The target was a genetic competence transcription factor from Haploplasma axanthum, or possibly one domain of it. Its site combined a partly hydrophobic helical surface with neighboring loops rich in polar and charged side chains. The binder was a 63-residue minibinder.

Target: MYNQTNTTISLISIRTIKSFSFFQDMEYIVNNEYGSLVYLRKKQIQIKERSLYVINHICKLKLTSLKSYSTGIKLTLDYKYNIPILLNHYLYLCPLGNMQNYETIWVNYKEISNIRLDNEKMILCFYSGNEISIEKNFSFWKQLENKILKIEKYLEKIK

Starting binder: MRKYSGDQLLNVLILNDFPSEDLDLIHDAFPNDPKSSMNLTKEEKKEILKEAKELIEELKKQQ

At the start, the binder's N11, I14, L15 and L23 lay against the target's L52 and Y53, while its D7 and D24 formed salt bridges with the target's R50 and R15, respectively. All structures and binding outcomes here were computed, and none was measured.

## Design 1

The binder first received N11Q and M38H. N11, in its first helix, had rested on the target's L52, and M38, in a loop, on the target's N101. In this variant, the predicted hold on the target was stronger, and both swaps entered the running best.

Q11 kept L52 and reached the target's Q100, while H38 only grazed Q100 and N101. The binder's N32 also settled against the target's R50. Glutamine's extra reach may have helped, though neither swap was tested alone.

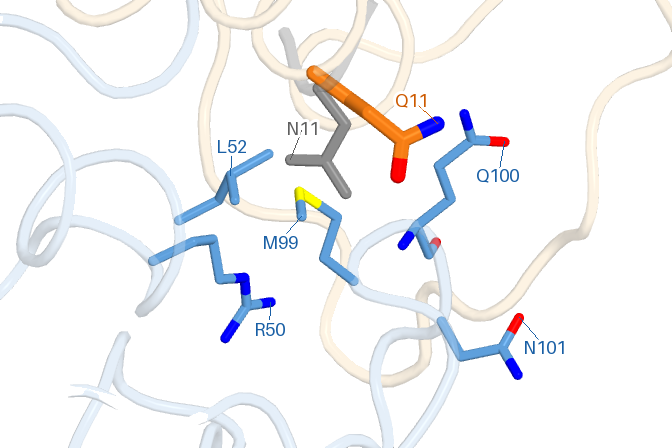
N11Q near the target's L52, M99 and Q100, with the old side chain gray, the new one orange and target residues blue. Throughout, dashed lines are the polar contacts of just the one model drawn; some don't hold up in repeat predictions, and the text doesn't count them.

## Design 2

L15V and D17R altered the loop after the binder's first helix. L15 had contacted the target's L52 and Q100, and D17 had lain against K67, hydrogen bonding to S65 and S68. Together the swaps severely compromised predicted affinity.

No reliable binding pose emerged. An arginine beside the target's K67 could have caused repulsion, and valine had less reach than leucine.

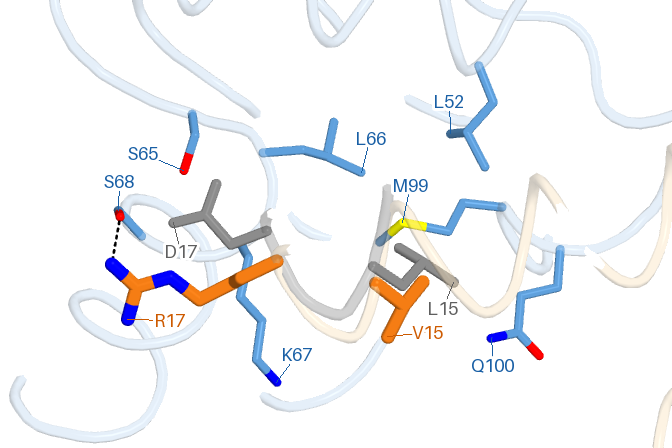
D17R and L15V with the target's L52, S65, K67, S68 and Q100.

## Design 3

D7E lengthened the first-helix acid paired with the target's R50, and L15W enlarged the side chain on L52 and Q100. Following these swaps, predicted binding was essentially unaltered, and the running best stayed.

E7 preserved the salt bridge, and W15 spread onto the target's L66, K67 and M99. There seemed to be room for a large ring, but the broader contact brought no net gain.

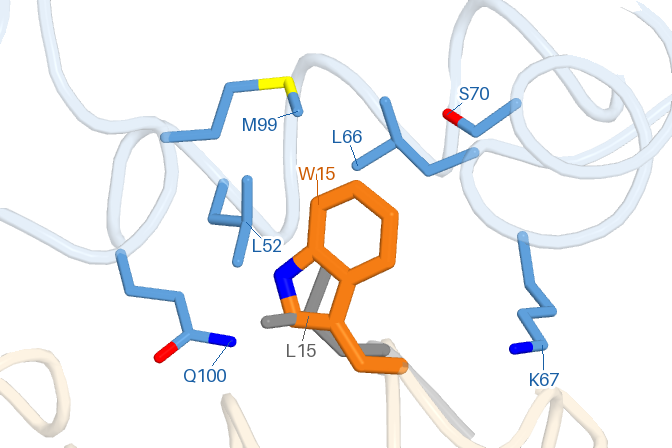
L15W among the target's L52, L66, K67, M99 and Q100.

## Design 4

Q11M replaced the binder's glutamine on the target's L52 and Q100, and S36I replaced a loop serine with no persistent contact. Modelled recognition was poorer than in the running best.

M11 kept the same neighbors, and I36 found none. The binder's N32, however, lost its packing on the target's R50 and its hydrogen bond to the K48 backbone. Losing the amide at 11 or disturbing the loop could each have been responsible.

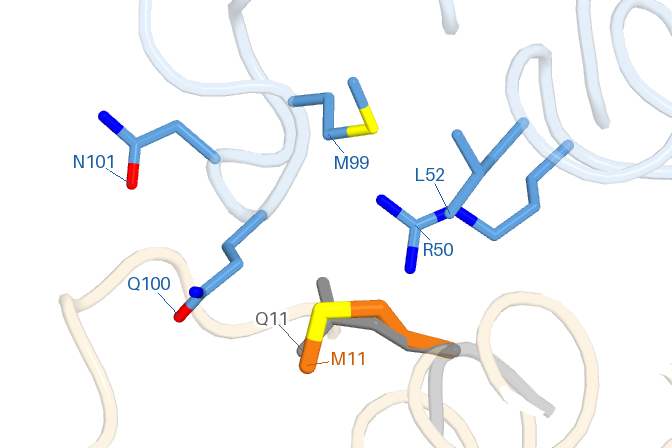
Q11M beside the target's L52 and Q100.

## Design 5

Next came I14Y and L23Q. The binder's I14, in the first helix, had sat against the target's L52, Y53 and N56, and its L23, in the second, against Y53. The predicted grip was far looser than before.

The binder had no dependable pose. Tyrosine may have crowded this patch, while glutamine put a polar group into it.

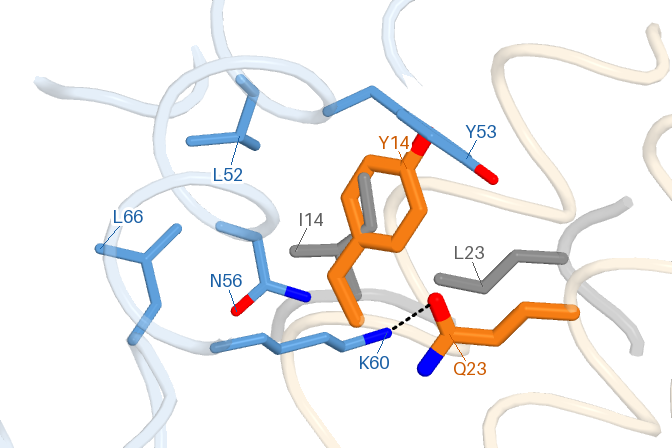
I14Y and L23Q with the target's L52, Y53 and N56.

## Design 6

L15H changed the binder's contact with the target's L52 and Q100, while S36N changed the largely unengaged loop serine. The computed hold was much weaker.

H15 merely brushed the target's L52, K67 and M99, and N36 brushed Y102. The binder's N32 again let go of K48 and R50. Poorer hydrophobic packing and a disturbed loop were both plausible causes.

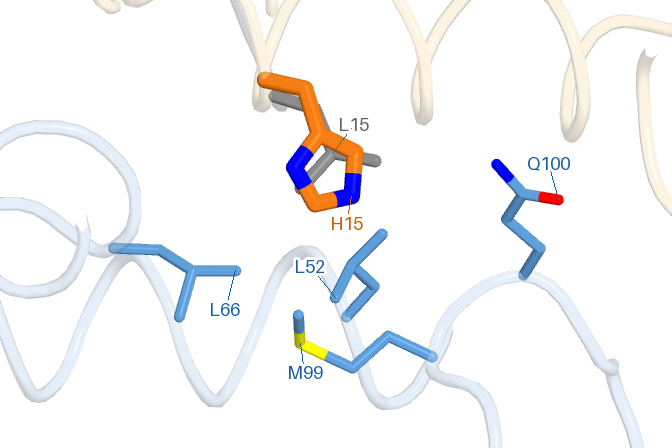
L15H near the target's L52, M99 and Q100.

## Design 7

D28S and K45V each removed a binder charge. D28, in the second helix, had formed a salt bridge with the target's R15, and K45, in the third, a hydrogen bond with Q100. Introduced together, they gave a badly compromised predicted affinity.

S28 made no lasting contact, V45 hardly reached Q100, and the binder's L15 lost Q100 too. The shorter side chains probably could not span these gaps.

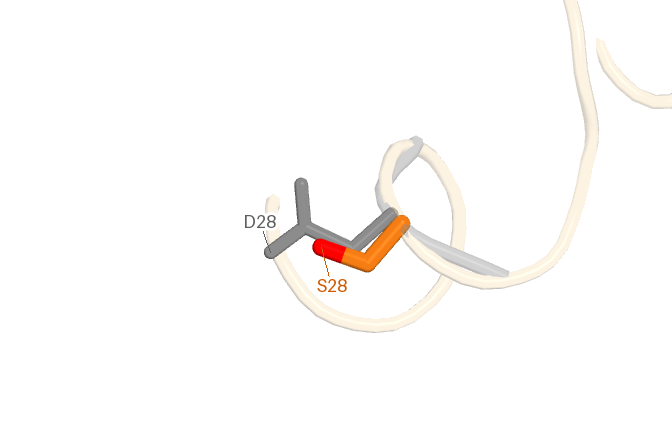
D28S, with the old binder laid onto the new pose and no target residue close enough to draw.

## Design 8

S20W and S37H replaced small binder residues. S20, in the second helix, had hydrogen bonded to the target's K60, and S37, in a loop, had leaned on Y102. Predicted binding was sharply reduced afterward.

W20 lay against the target's R15 instead, the binder's D28 lost its salt bridge there, and H37 found no stable partner. The tryptophan may have obstructed the charge pair.

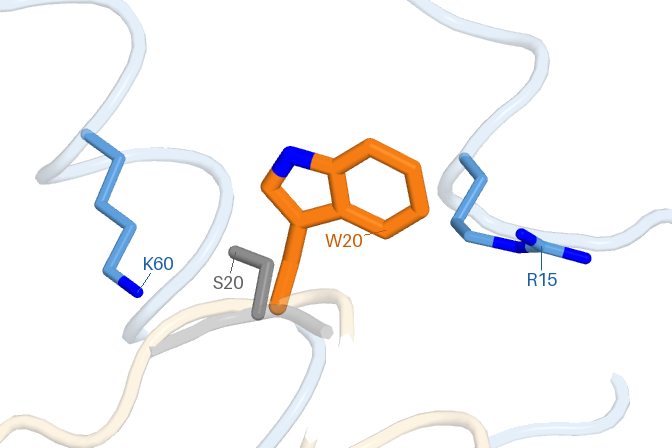
S20W with the target's R15 and K60.

## Design 9

I14Q made the binder's contact with the target's L52, Y53 and N56 polar. N32Q lengthened the loop residue that touched R50 and bonded to the K48 backbone. Predicted recognition fell far below that of the running best.

No convincing pose was found. Both replacements of I14 had now ended this way, suggesting a need for a compact hydrophobic residue, although each came with another swap.

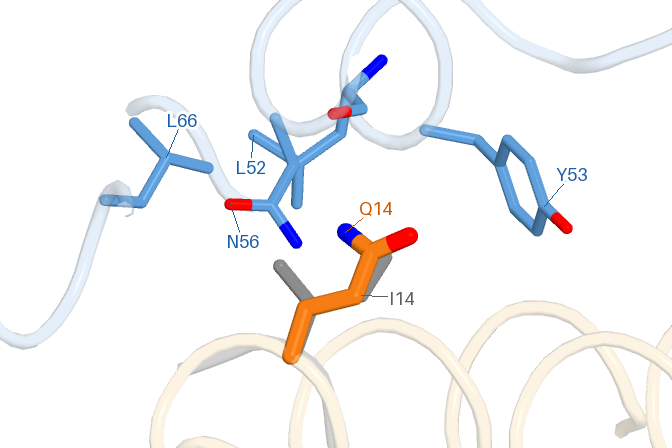
I14Q facing the target's L52, Y53 and N56.

## Design 10

L15M put a more flexible chain where leucine had met the target's L52 and Q100, and S36T added a methyl group to the binder's loop serine. The modelled grip was looser than before.

M15 packed only on the target's M99, and T36 stayed unengaged, while the binder's N32 slipped off R50. Either lost contact might have mattered.

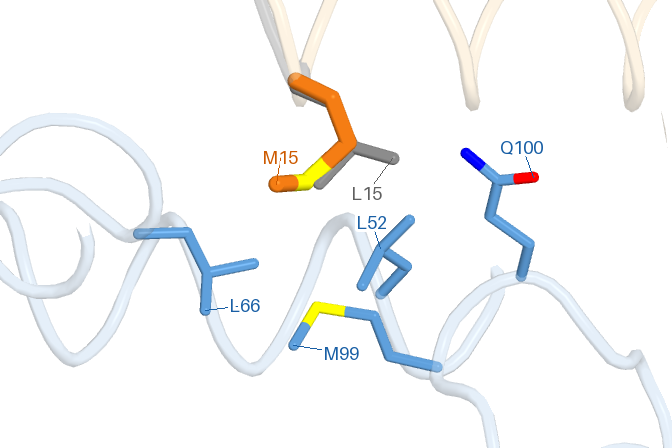
L15M with the target's L52, M99 and Q100.

## Design 11

P19S replaced a binder loop proline that skimmed the target's K60. D24E lengthened the second-helix acid that paired with R15 and hydrogen bonded to Y53. The predicted hold was weaker.

S19 still skimmed K60, and E24 kept the salt bridge but lost the bond to Y53. Charge alone seemed insufficient at 24, though a more flexible loop could also have contributed.

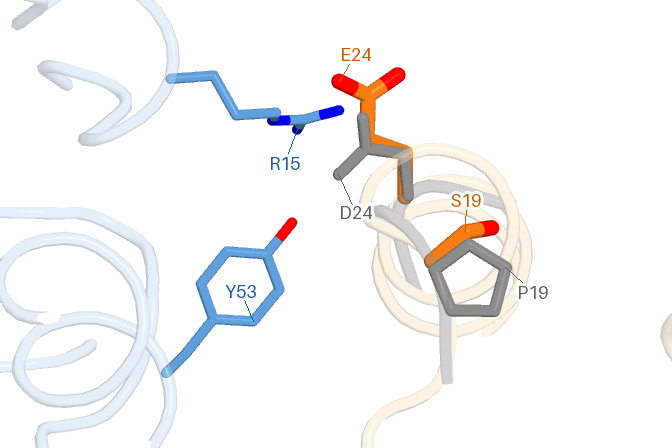
D24E and P19S with the target's R15 and Y53.

## Design 12

L15W returned at the binder's contact with the target's L52 and Q100, now alongside S36T at the mostly free loop serine. This pairing left predicted affinity heavily compromised.

W15 touched the target's L66, K67 and M99 but missed L52 and Q100. T36 grazed Y102, and the binder's N32 lost K48 and R50. Since tryptophan had been tolerated alongside D7E, suspicion fell on S36T, unless D7E had masked a cost.

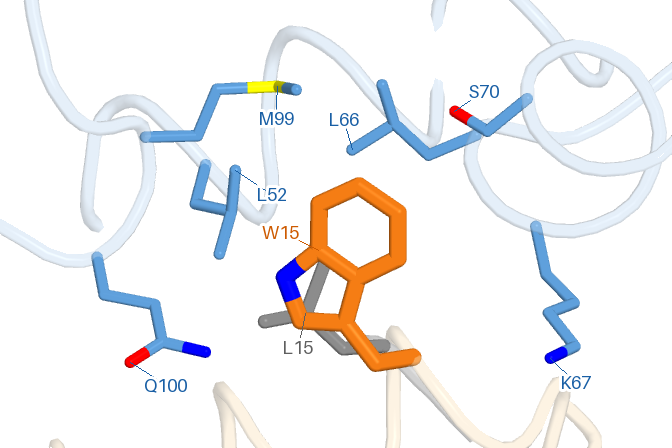
L15W with the target's L52, L66, K67 and M99.

## Design 13

Q11W placed a large ring where glutamine had touched the target's L52 and Q100. N39Q extended a binder loop residue hydrogen bonded to the target's N98. Following these swaps, computed binding was greatly reduced.

W11 added the target's M99, and Q39 kept its bond. Elsewhere some contacts formed, but the binder's I14 left Y53, its L15 left Q100 and its N32 left K48. The ring may have displaced its neighbors.

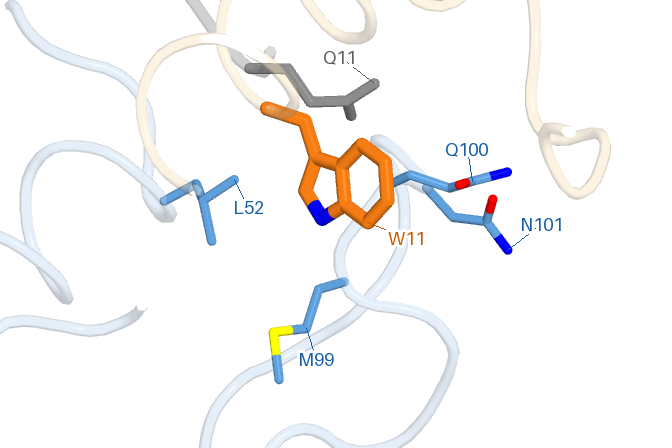
Q11W against the target's L52, M99 and Q100.

## Design 14

Q11H again changed the binder's contact with the target's L52 and Q100, while D24S neutralized the acid engaging R15 and Y53. Recognition was predicted to be poorer than in the running best.

H11 kept its neighbors, and S24 hydrogen bonded to both R15 and Y53, but the salt bridge was gone, as was the binder's N32 bond to K48. Taken with D24E, this suggested that position 24 favored both aspartate's charge and its length.

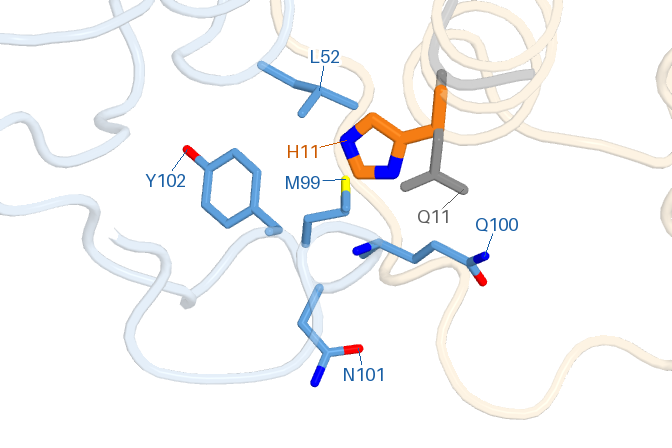
Q11H near the target's L52 and Q100.

## Design 15

D33F and S36T fell in the same binder loop, where D33 had only brushed the target's R50 and S36 had no regular partner. The expected grip was much looser than before.

F33 packed on R50 and hydrogen bonded to it through the backbone, and T36 grazed Y102, but the binder's N32 lost K48 and R50. Every replacement of S36 had accompanied a decline, hinting that serine supported the loop's shape.

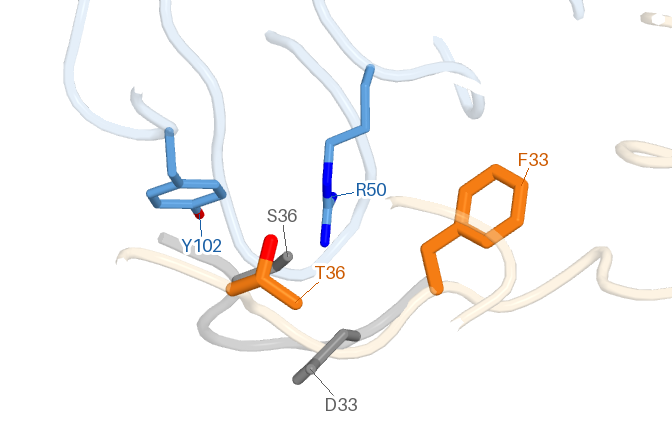
D33F and S36T with the target's R50 and Y102.

## Design 16

L15P and P19K changed the loop between the binder's first two helices. L15 had packed on the target's L52 and Q100, and P19 had skimmed K60. The predicted hold was stronger, and both swaps were carried forward.

The pose shifted. P15 contacted the target's L52, M99 and Q100, while K19 had no stable partner. The binder's Q11 gained a hydrogen bond to the M99 backbone, and its L10 replaced L23 on Y53, while its D17 released S65 and K67. Moving the proline may have reshaped the loop and reseated the first helix, but the swaps could not be separated.

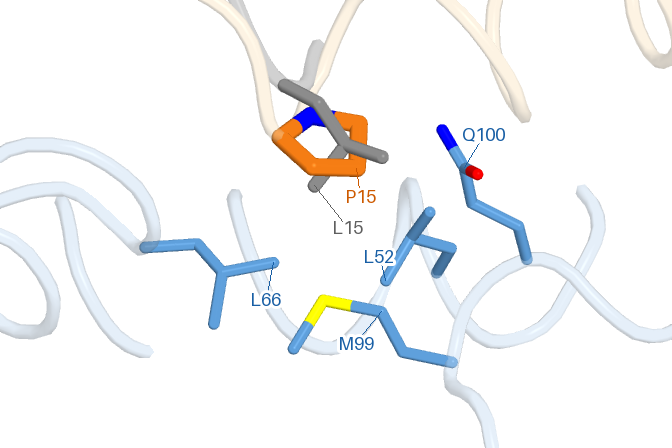
L15P with the target's L52, M99 and Q100.

## What the target wanted

Design 16 was the overall best, carrying N11Q, L15P, P19K and M38H. Its modelled interface was confident, and its predicted binding was far better than the starting binder's.

Final binder: MRKYSGDQLLQVLIPNDFKSEDLDLIHDAFPNDPKSSHNLTKEEKKEILKEAKELIEELKKQQ

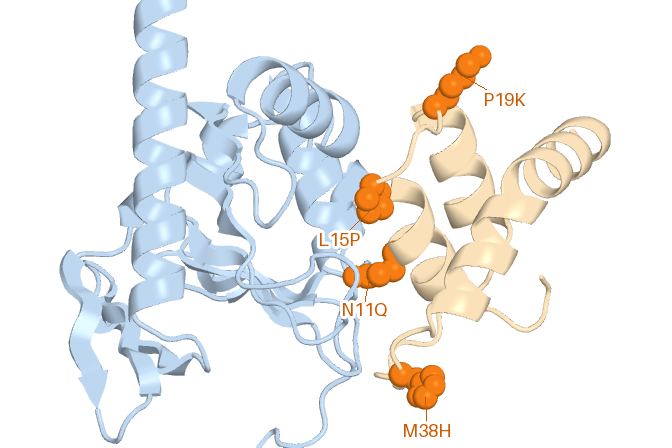
The final complex, with the target pale blue, the binder pale orange and side chains that differ from the start as orange spheres.

With swaps always paired, preferences at single positions remained inferences. The predictions favored compact hydrophobic residues over the target's L52 and Y53, supplied by the binder's L10, I14 and P15. Beside them, they favored glutamine at binder position 11, able to cover L52 and bond to the M99 backbone.

Around that center they favored complementary polar groups. The binder's D7 and D28 paired with the target's R50 and R15, its D24 bonded to Y53, and its H27 to R15 and E49. A small S20 reached the target's K60, and a long K45 reached Q100. In the binder's second loop, the backbone of D33 and S36 held the target's R50, while S37 and N39 met the stretch from N101 to E103.

The predictions argued against aromatic or polar replacements at binder position 14, bulk at 11 or 20, arginine at 17, shortening D28 and K45, and altering D24 or S36. Added surface contact did not pay when existing packing and hydrogen bonds were lost for it.